Researcher: The target is an ArsR family transcriptional regulator from an Anaerolineae bacterium: MAVQCVRSKVEAPSLTSDLSRLAEWLRVLGEPSRLQIFQLLMQGTYCNCELGKVLSMAPNLISHHLRVLREAGLITAERDPRDARWVYYSINRQALEALHHACGELFDPRRLGERRPACGPRNGDQNG

The starting design is a 64-residue minibinder: SELEELIDRFLDGEMSESDFYEAFDDYIIDLLGGKKPSDEAYKKAAKKIQEYFQRKREERKRRQ

The two are predicted to dock like this:
Amino acid sequence: MAVQCVRSKVEAPSLTSDLSRLAEWLRVLGEPSRLQIFQLLMQGTYCNCELGKVLSMAPNLISHHLRVLREAGLITAERDPRDARWVYYSINRQALEALHHACGELFDPRRLGERRPACGPRNGDQNG
Amino acid sequence: SELEELIDRFLDGEMSESDFYEAFDDYIIDLLGGKKPSDEAYKKAAKKIQEYFQRKREERKRRQ
Repeated sequence: MAVQCVRSKVEAPSLTSDLSRLAEWLRVLGEPSRLQIFQLLMQGTYCNCELGKVLSMAPNLISHHLRVLREAGLITAERDPRDARWVYYSINRQALEALHHACGELFDPRRLGERRPACGPRNGDQNG
Repeated sequence: SELEELIDRFLDGEMSESDFYEAFDDYIIDLLGGKKPSDEAYKKAAKKIQEYFQRKREERKRRQ
């Protein structure tokens, strides 16, 4: 008697641009320091040195994490119009809204299905 | 060296703190072969470079 895996008719979901973007955002925010920075920026605008002092983090690490967040599109940087030596960081609202929506869609418990596997031990014995 | 010149310009007051740490980050990323180094690789390289920076800053204080 052979165990047989029935071919599934379920097609693999393609990796859409929206799902790829969500995966990148989750990778970026999965680093604890970057998550802490993001949490602080949800309060409003900070400069680099303030973030370093609050988090007790070396300036080069803060700068690197801010670059990673900015390149992922999660935050924006703006130089002070009166003195370009000062750079201010804020949440990118459009990215925040997209992230919130994507997470709400993907992780909604109401979408949890009751699908059962199509494969398993051969049971035709009992129909037969 | 490129790193030494960068550090000297910063310590001479020729760069803002923000511009210095952006260039410092660029140097480390380039050292690691370009875009998107792993967080672990970045942290390891950055520690070595930060130690070098601290040493140069201390040497400069002694010459004053």

Where does it sit?

Modeller: Mainly against the target's helical stretch from P59 to R70, with target R79, R85 and V87 on one side and E31 and R34 on another. The site is rich in arginine, and the binder meets it with its acidic second helix and part of its third. Every structure and every verdict on binding here is computed, not measured.

Researcher: Binder M15, in a loop, has no steady target contact, while S18, on helix 2, grazes target R85 and V87. Is M15I/S18F predicted to bind more strongly?

Modeller: Yes, and it becomes the current lead. F18 packs against target R79 and V87, and binder Y21 gains contact with target S63. I15 makes no lasting contact, so the ring covering nonpolar surface is the likelier cause, though neither substitution is tested alone.

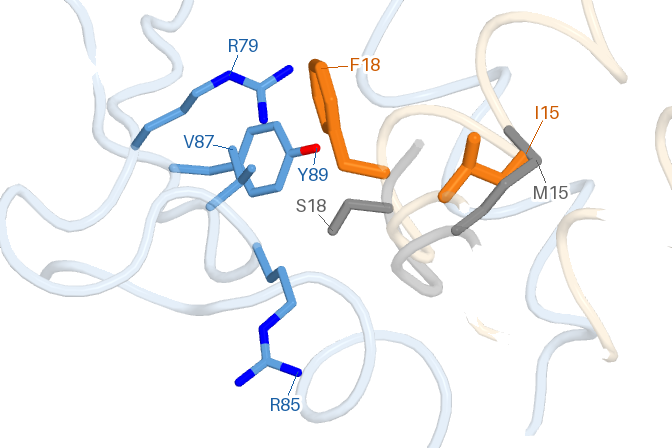
Binder S18F and M15I with target R79, R85, V87 and Y89, showing old side chains in gray, new ones in orange and target residues in blue. Here and below, any dashes link polar atoms that lie close in one sampled model; some don't hold up in repeat predictions, and the text doesn't count them.

Researcher: Binder D8, on helix 1, makes no steady target contact. Explain what D8E does.

Modeller: It leaves predicted binding about unchanged, so the lead stays. E8 keeps the charge and likewise stays off the target.

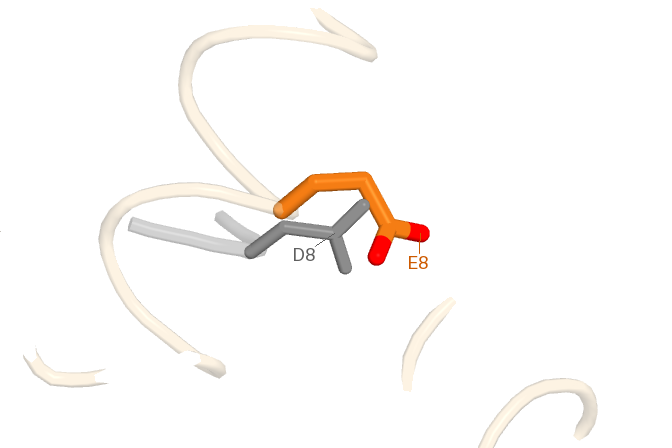
Binder D8E, with no target residue near enough to draw.

Researcher: The binder's loop residue P37 also lacks steady contact. Give a verdict on P37A: tighter, looser or the same?

Modeller: Looser, by prediction. A37 makes no contact either, but binder S16 loses its packing on target R85, while binder K35 pairs with target E71. Proline's rigidity may help shape the loop before helix 3.

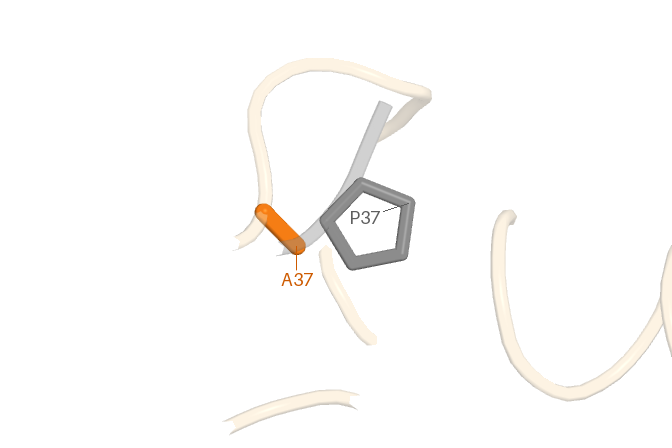
Binder P37A, with no target residue near enough to draw.

Researcher: Binder D30, on helix 2, has no regular partner on the target. Does D30E gain or lose affinity?

Modeller: Neither, in the prediction. The longer acid finds no partner either, and the lead stands.

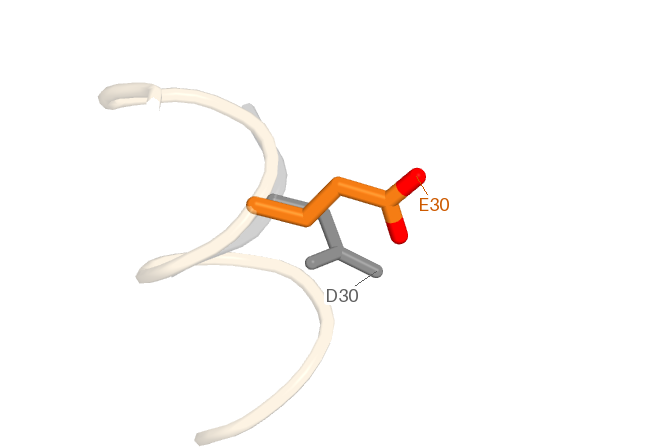
Binder D30E, with no target residue close enough to show.

Researcher: Does D8E/P37A, combining those earlier substitutions away from the interface, appear to bind more strongly?

Modeller: No, it is predicted to bind more weakly. Neither new residue engages the target. Since D8E alone is neutral and P37A alone is unfavorable, the missing proline probably accounts for it.

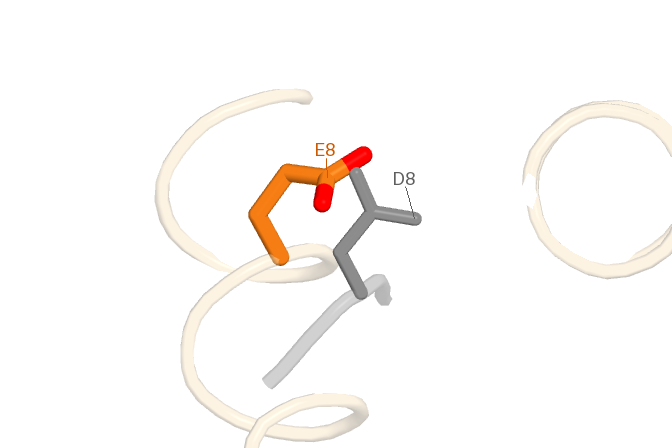
Binder D8E in the D8E/P37A variant, with no target residue near enough to draw.

Researcher: Binder D19 forms a salt bridge with target R79. Binder D39, on helix 3, bridges to target R34 and packs against E31. What does D19S/D39N do?

Modeller: It severely impairs predicted binding. The variant has no reliable placement on the target, so its contacts cannot be read. Neutralizing these acids plausibly removes anchors at opposite ends of the interface, but their shares cannot be separated.

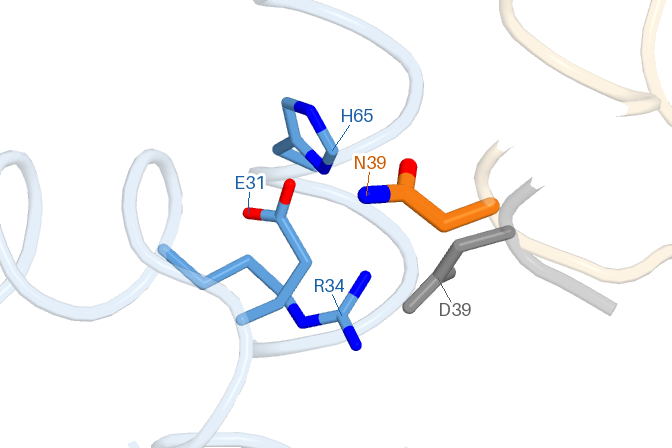
Binder D39N, laid onto the earlier design's pose, with target E31, R34 and H65.

Researcher: On helix 3, binder Y42 rests on target L61 and H64, and A46 brushes target N60. Your verdict on Y42T/A46S?

Modeller: Looser, as modelled. T42 keeps H64 but loses L61, and binder D25 loses its hold on H64. New hydrogen bonds, from S46 to target N60 and binder D39 to target H64, apparently do not compensate. Threonine may be too small to replace the ring.

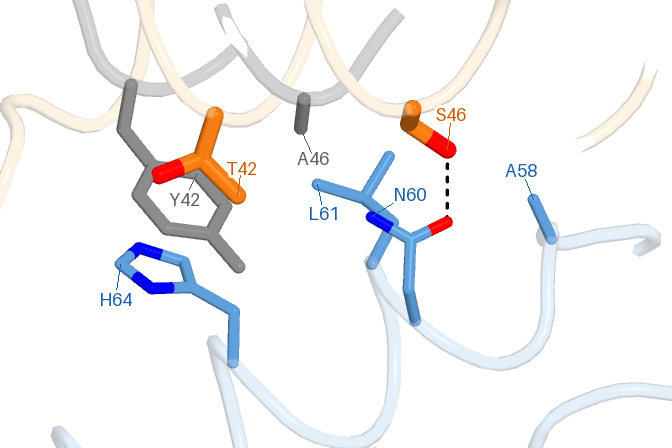
Binder Y42T and A46S with target A58, N60, L61 and H64.

Researcher: Binder F24, on helix 2, packs against target N60. Does F24Q lose or gain affinity?

Modeller: It gains a great deal of predicted affinity and becomes the current lead, keeping M15I/S18F. Q24 hydrogen-bonds to target N60, as does the backbone of binder A46, and binder E22 now packs on target R67. Glutamine probably satisfies the asparagine's polar amide in a way that a phenyl ring cannot.

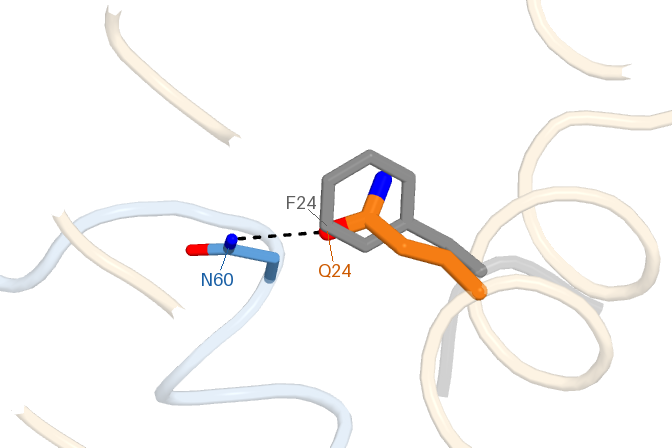
Binder F24Q with target N60.

Researcher: Binder D19 pairs with target R79. Binder E22 forms salt bridges with target R67 and R70, plus packing and a backbone hydrogen bond with R67. Is D19E/E22H predicted to bind more strongly?

Modeller: No, more weakly. H22 retains the packing and backbone bond but not the salt bridges, and E19 loses R79 despite keeping its charge. That suggests reach matters as well as charge, though either substitution could be responsible.

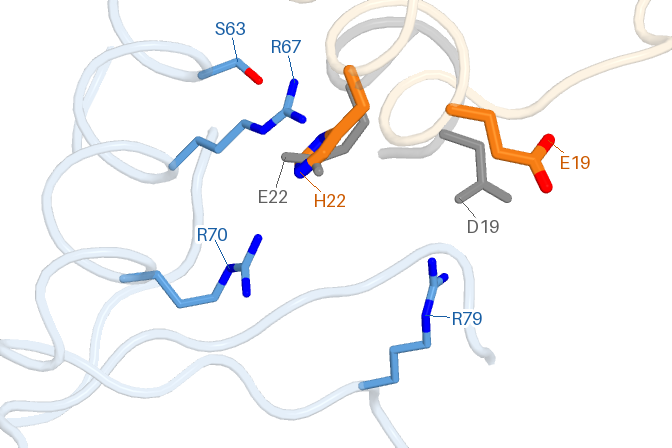
Binder E22H and D19E with target S63, R67, R70 and R79.

Researcher: Binder F18 lies against target R79 and V87, and binder Q24 hydrogen-bonds to target N60. Explain the effect of F18Y/Q24D.

Modeller: It greatly impairs computed binding. Y18 keeps the same packing, whereas D24 hardly reaches N60. That makes Q24D the likelier culprit: aspartate is shorter and, unlike glutamine, has no side-chain hydrogen bond donor.

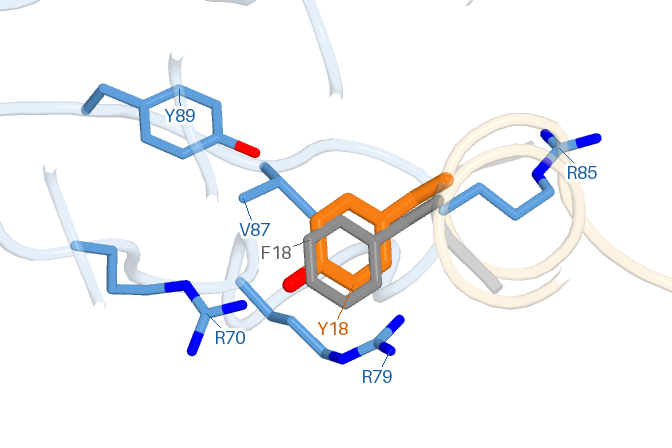
Binder F18Y with target R70, R79, R85, V87 and Y89.

Researcher: Binder Y21 packs on target P59, N60 and S63, and binder Y42 on target L61 and H64. Is Y21F/Y42A tighter, looser or the same?

Modeller: Much looser, in the prediction. F21 keeps its partners, but A42 loses L61, and binder E22 stops packing on target R67. Removing the ring at 42 probably leaves a gap, although the missing hydroxyl at 21 may also contribute.

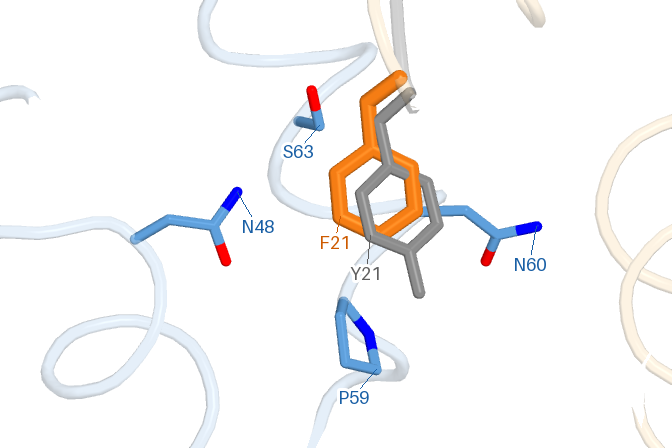
Binder Y21F with target N48, P59, N60 and S63.

Researcher: Binder F18 covers target R79 and V87, while E22 bridges to target R67 and R70. Does F18D/E22D gain or lose?

Modeller: It loses predicted affinity. D18 trades the ring's packing for a salt bridge with R79, and D22 only skims target S63 and R67. The new charge pair seems insufficient to repay the lost packing and the bridges at 22.

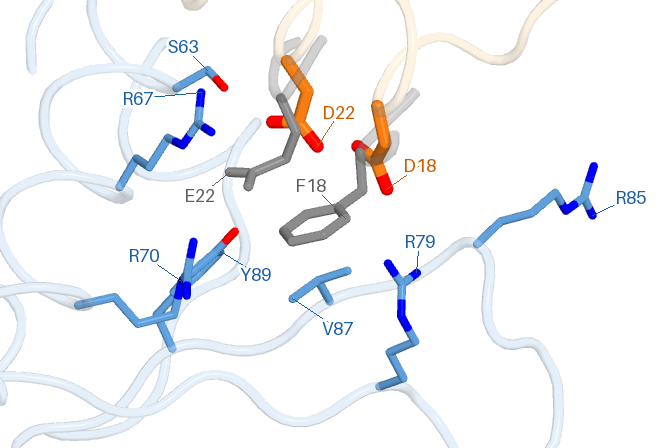
Binder F18D and E22D with target S63, R67, R70, R79, R85, V87 and Y89.

Researcher: Binder S16, in a loop, grazes target R79 and R85, near where F18 packs. Is S16M/F18Y expected to bind more strongly?

Modeller: No, it appears comparable, so the lead stays. M16 packs on target A84 and R85 without evident benefit, and Y18 preserves the contacts with R79 and V87. Either ring seems acceptable, which supports suspecting Q24D in the earlier pair.

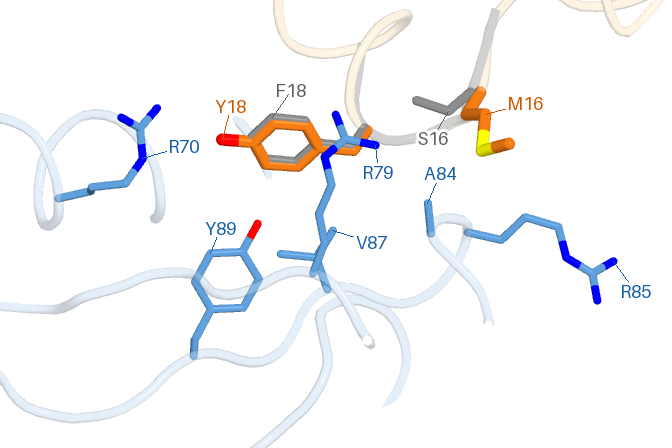
Binder F18Y and S16M with target R70, R79, A84, R85, V87 and Y89.

Researcher: Binder D39 meets target E31 and R34, and binder Q50, on helix 3, packs against target N60. What does D39E/Q50V do?

Modeller: It impairs predicted binding. E39 keeps its partners and adds a hydrogen bond to target H64, binder Q24 gains packing on N60, and binder K43 on target L61. V50, however, scarcely reaches N60. A short, branched residue may suit this helical position poorly, but the contacts alone do not explain the loss.

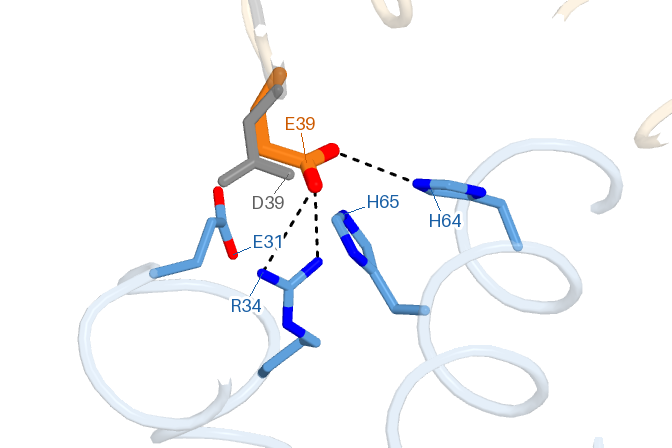
Binder D39E with target E31, R34, H64 and H65.

Researcher: Binder E22 holds target R67 and R70, and Y42 packs on target L61 and H64. Your verdict on E22D/Y42H?

Modeller: Predicted to be looser. D22 keeps its salt bridge and backbone bond with R67 but loses R70. H42 packs on and hydrogen-bonds to H64 but loses L61. Each smaller side chain seems to fall short of a partner, and either could matter.

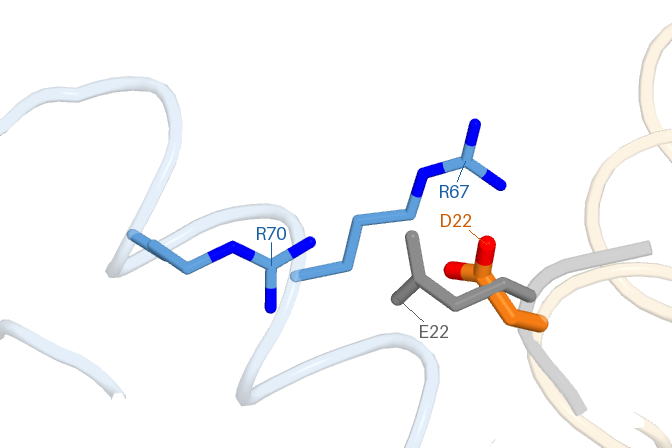
Binder E22D with target R67 and R70.

Researcher: Binder D25 packs on and hydrogen-bonds to target H64, and forms a salt bridge with target R67. Does D25N gain or lose affinity?

Modeller: It loses affinity in the model. N25 keeps the hydrogen bond but no longer packs on H64, and merely rests against R67. Since the side chains are nearly the same size, the charge is probably what counts.

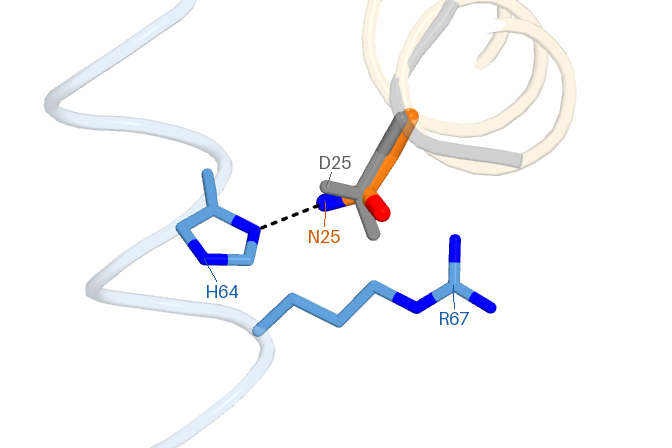
Binder D25N with target H64 and R67.

Researcher: The binder's loop residue K36 pairs with target E24 but lies near the like-charged target R27. Binder Y42 sits on target L61 and H64. Is K36G/Y42F predicted to bind more strongly?

Modeller: No, about equally, and the lead is kept. G36 gives up both attraction and repulsion, which may cancel. F42 retains L61 and H64, and binder K43 gains contact with L61. This suggests that the ring at 42 matters more than its hydroxyl.

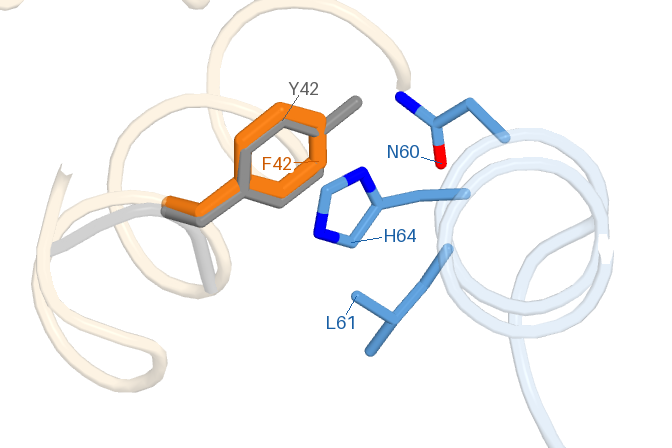
Binder Y42F with target N60, L61 and H64.

Researcher: Back to binder E22, paired with target R67 and R70. Explain what E22R does.

Modeller: It impairs predicted binding. R22 loses those contacts and lies close to target R79, another positive charge. Lost attraction and added repulsion are the likely reasons.

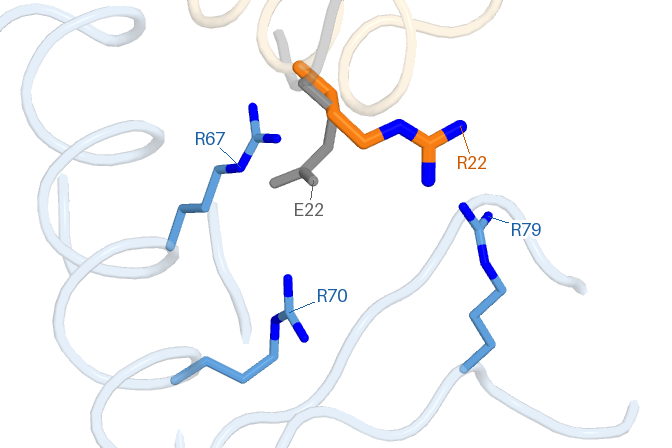
Binder E22R with target R67, R70 and R79.

Researcher: Binder S16 lightly touches target R79 and R85, and binder A46 hydrogen-bonds through its backbone to target N60. Is S16D/A46Y tighter, looser or the same?

Modeller: Far looser, by prediction. D16 bridges to R79 and packs on R85. Y46 packs on target N60 and L61, and both it and binder Q50 hydrogen-bond to N60. Yet binder Y42 loses L61. The bulky Y46 may displace it, though S16D cannot be cleared.

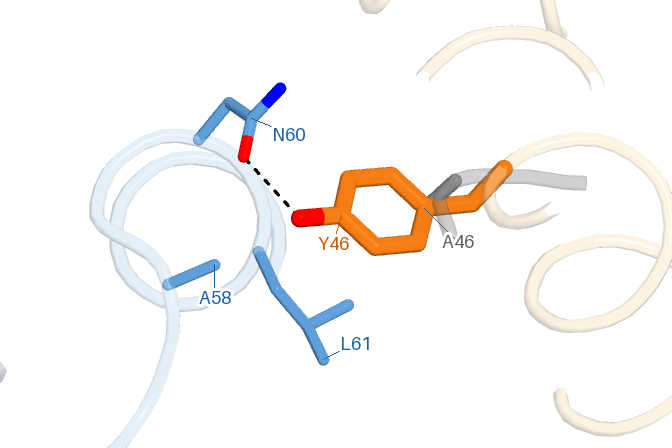
Binder A46Y with target A58, N60 and L61.

Researcher: Which design is best overall?

Modeller: The one carrying M15I/S18F/F24Q, with a confidently modelled interface and far stronger predicted binding than the start: SELEELIDRFLDGEISEFDFYEAQDDYIIDLLGGKKPSDEAYKKAAKKIQEYFQRKREERKRRQ

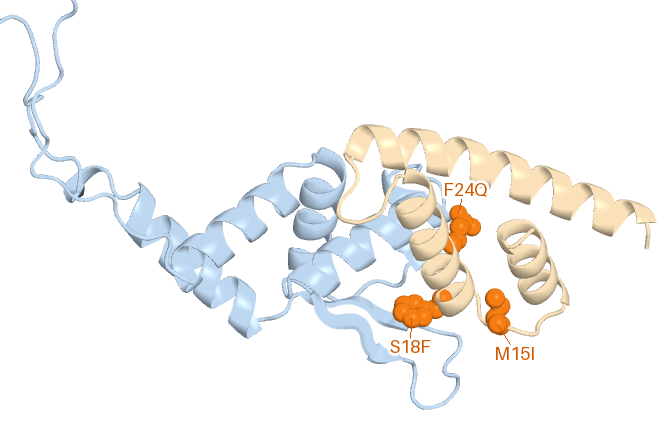
The whole final complex, with the target pale blue, the binder pale orange and the side chains that differ from the start as orange spheres.

Researcher: What does this target want from a binder?

Modeller: The predictions favor well-placed acids facing its arginines: binder D19 for target R79, E22 for R67 and R70, D25 and D26 for R67, and D39 for R34. The clearest evidence is at 22 and 25, while D26 is untested.

They also favor glutamine at binder position 24 to hydrogen-bond with target N60, which binder A46 and Q50 also contact. Phenylalanine or tyrosine suits binder position 18, against target R79 and V87, and position 42, against target L61 and H64. Binder Y21 covers target P59, N60 and S63.

They argue against neutralizing or reversing the interface acids, or replacing binder P37 with alanine. On the evidence of paired substitutions, they also disfavor resizing those acids, shrinking the ring at 42, and placing aspartate at 24 or bulk at 46. Extra contacts do not ensure better predicted binding, especially when existing ones are lost.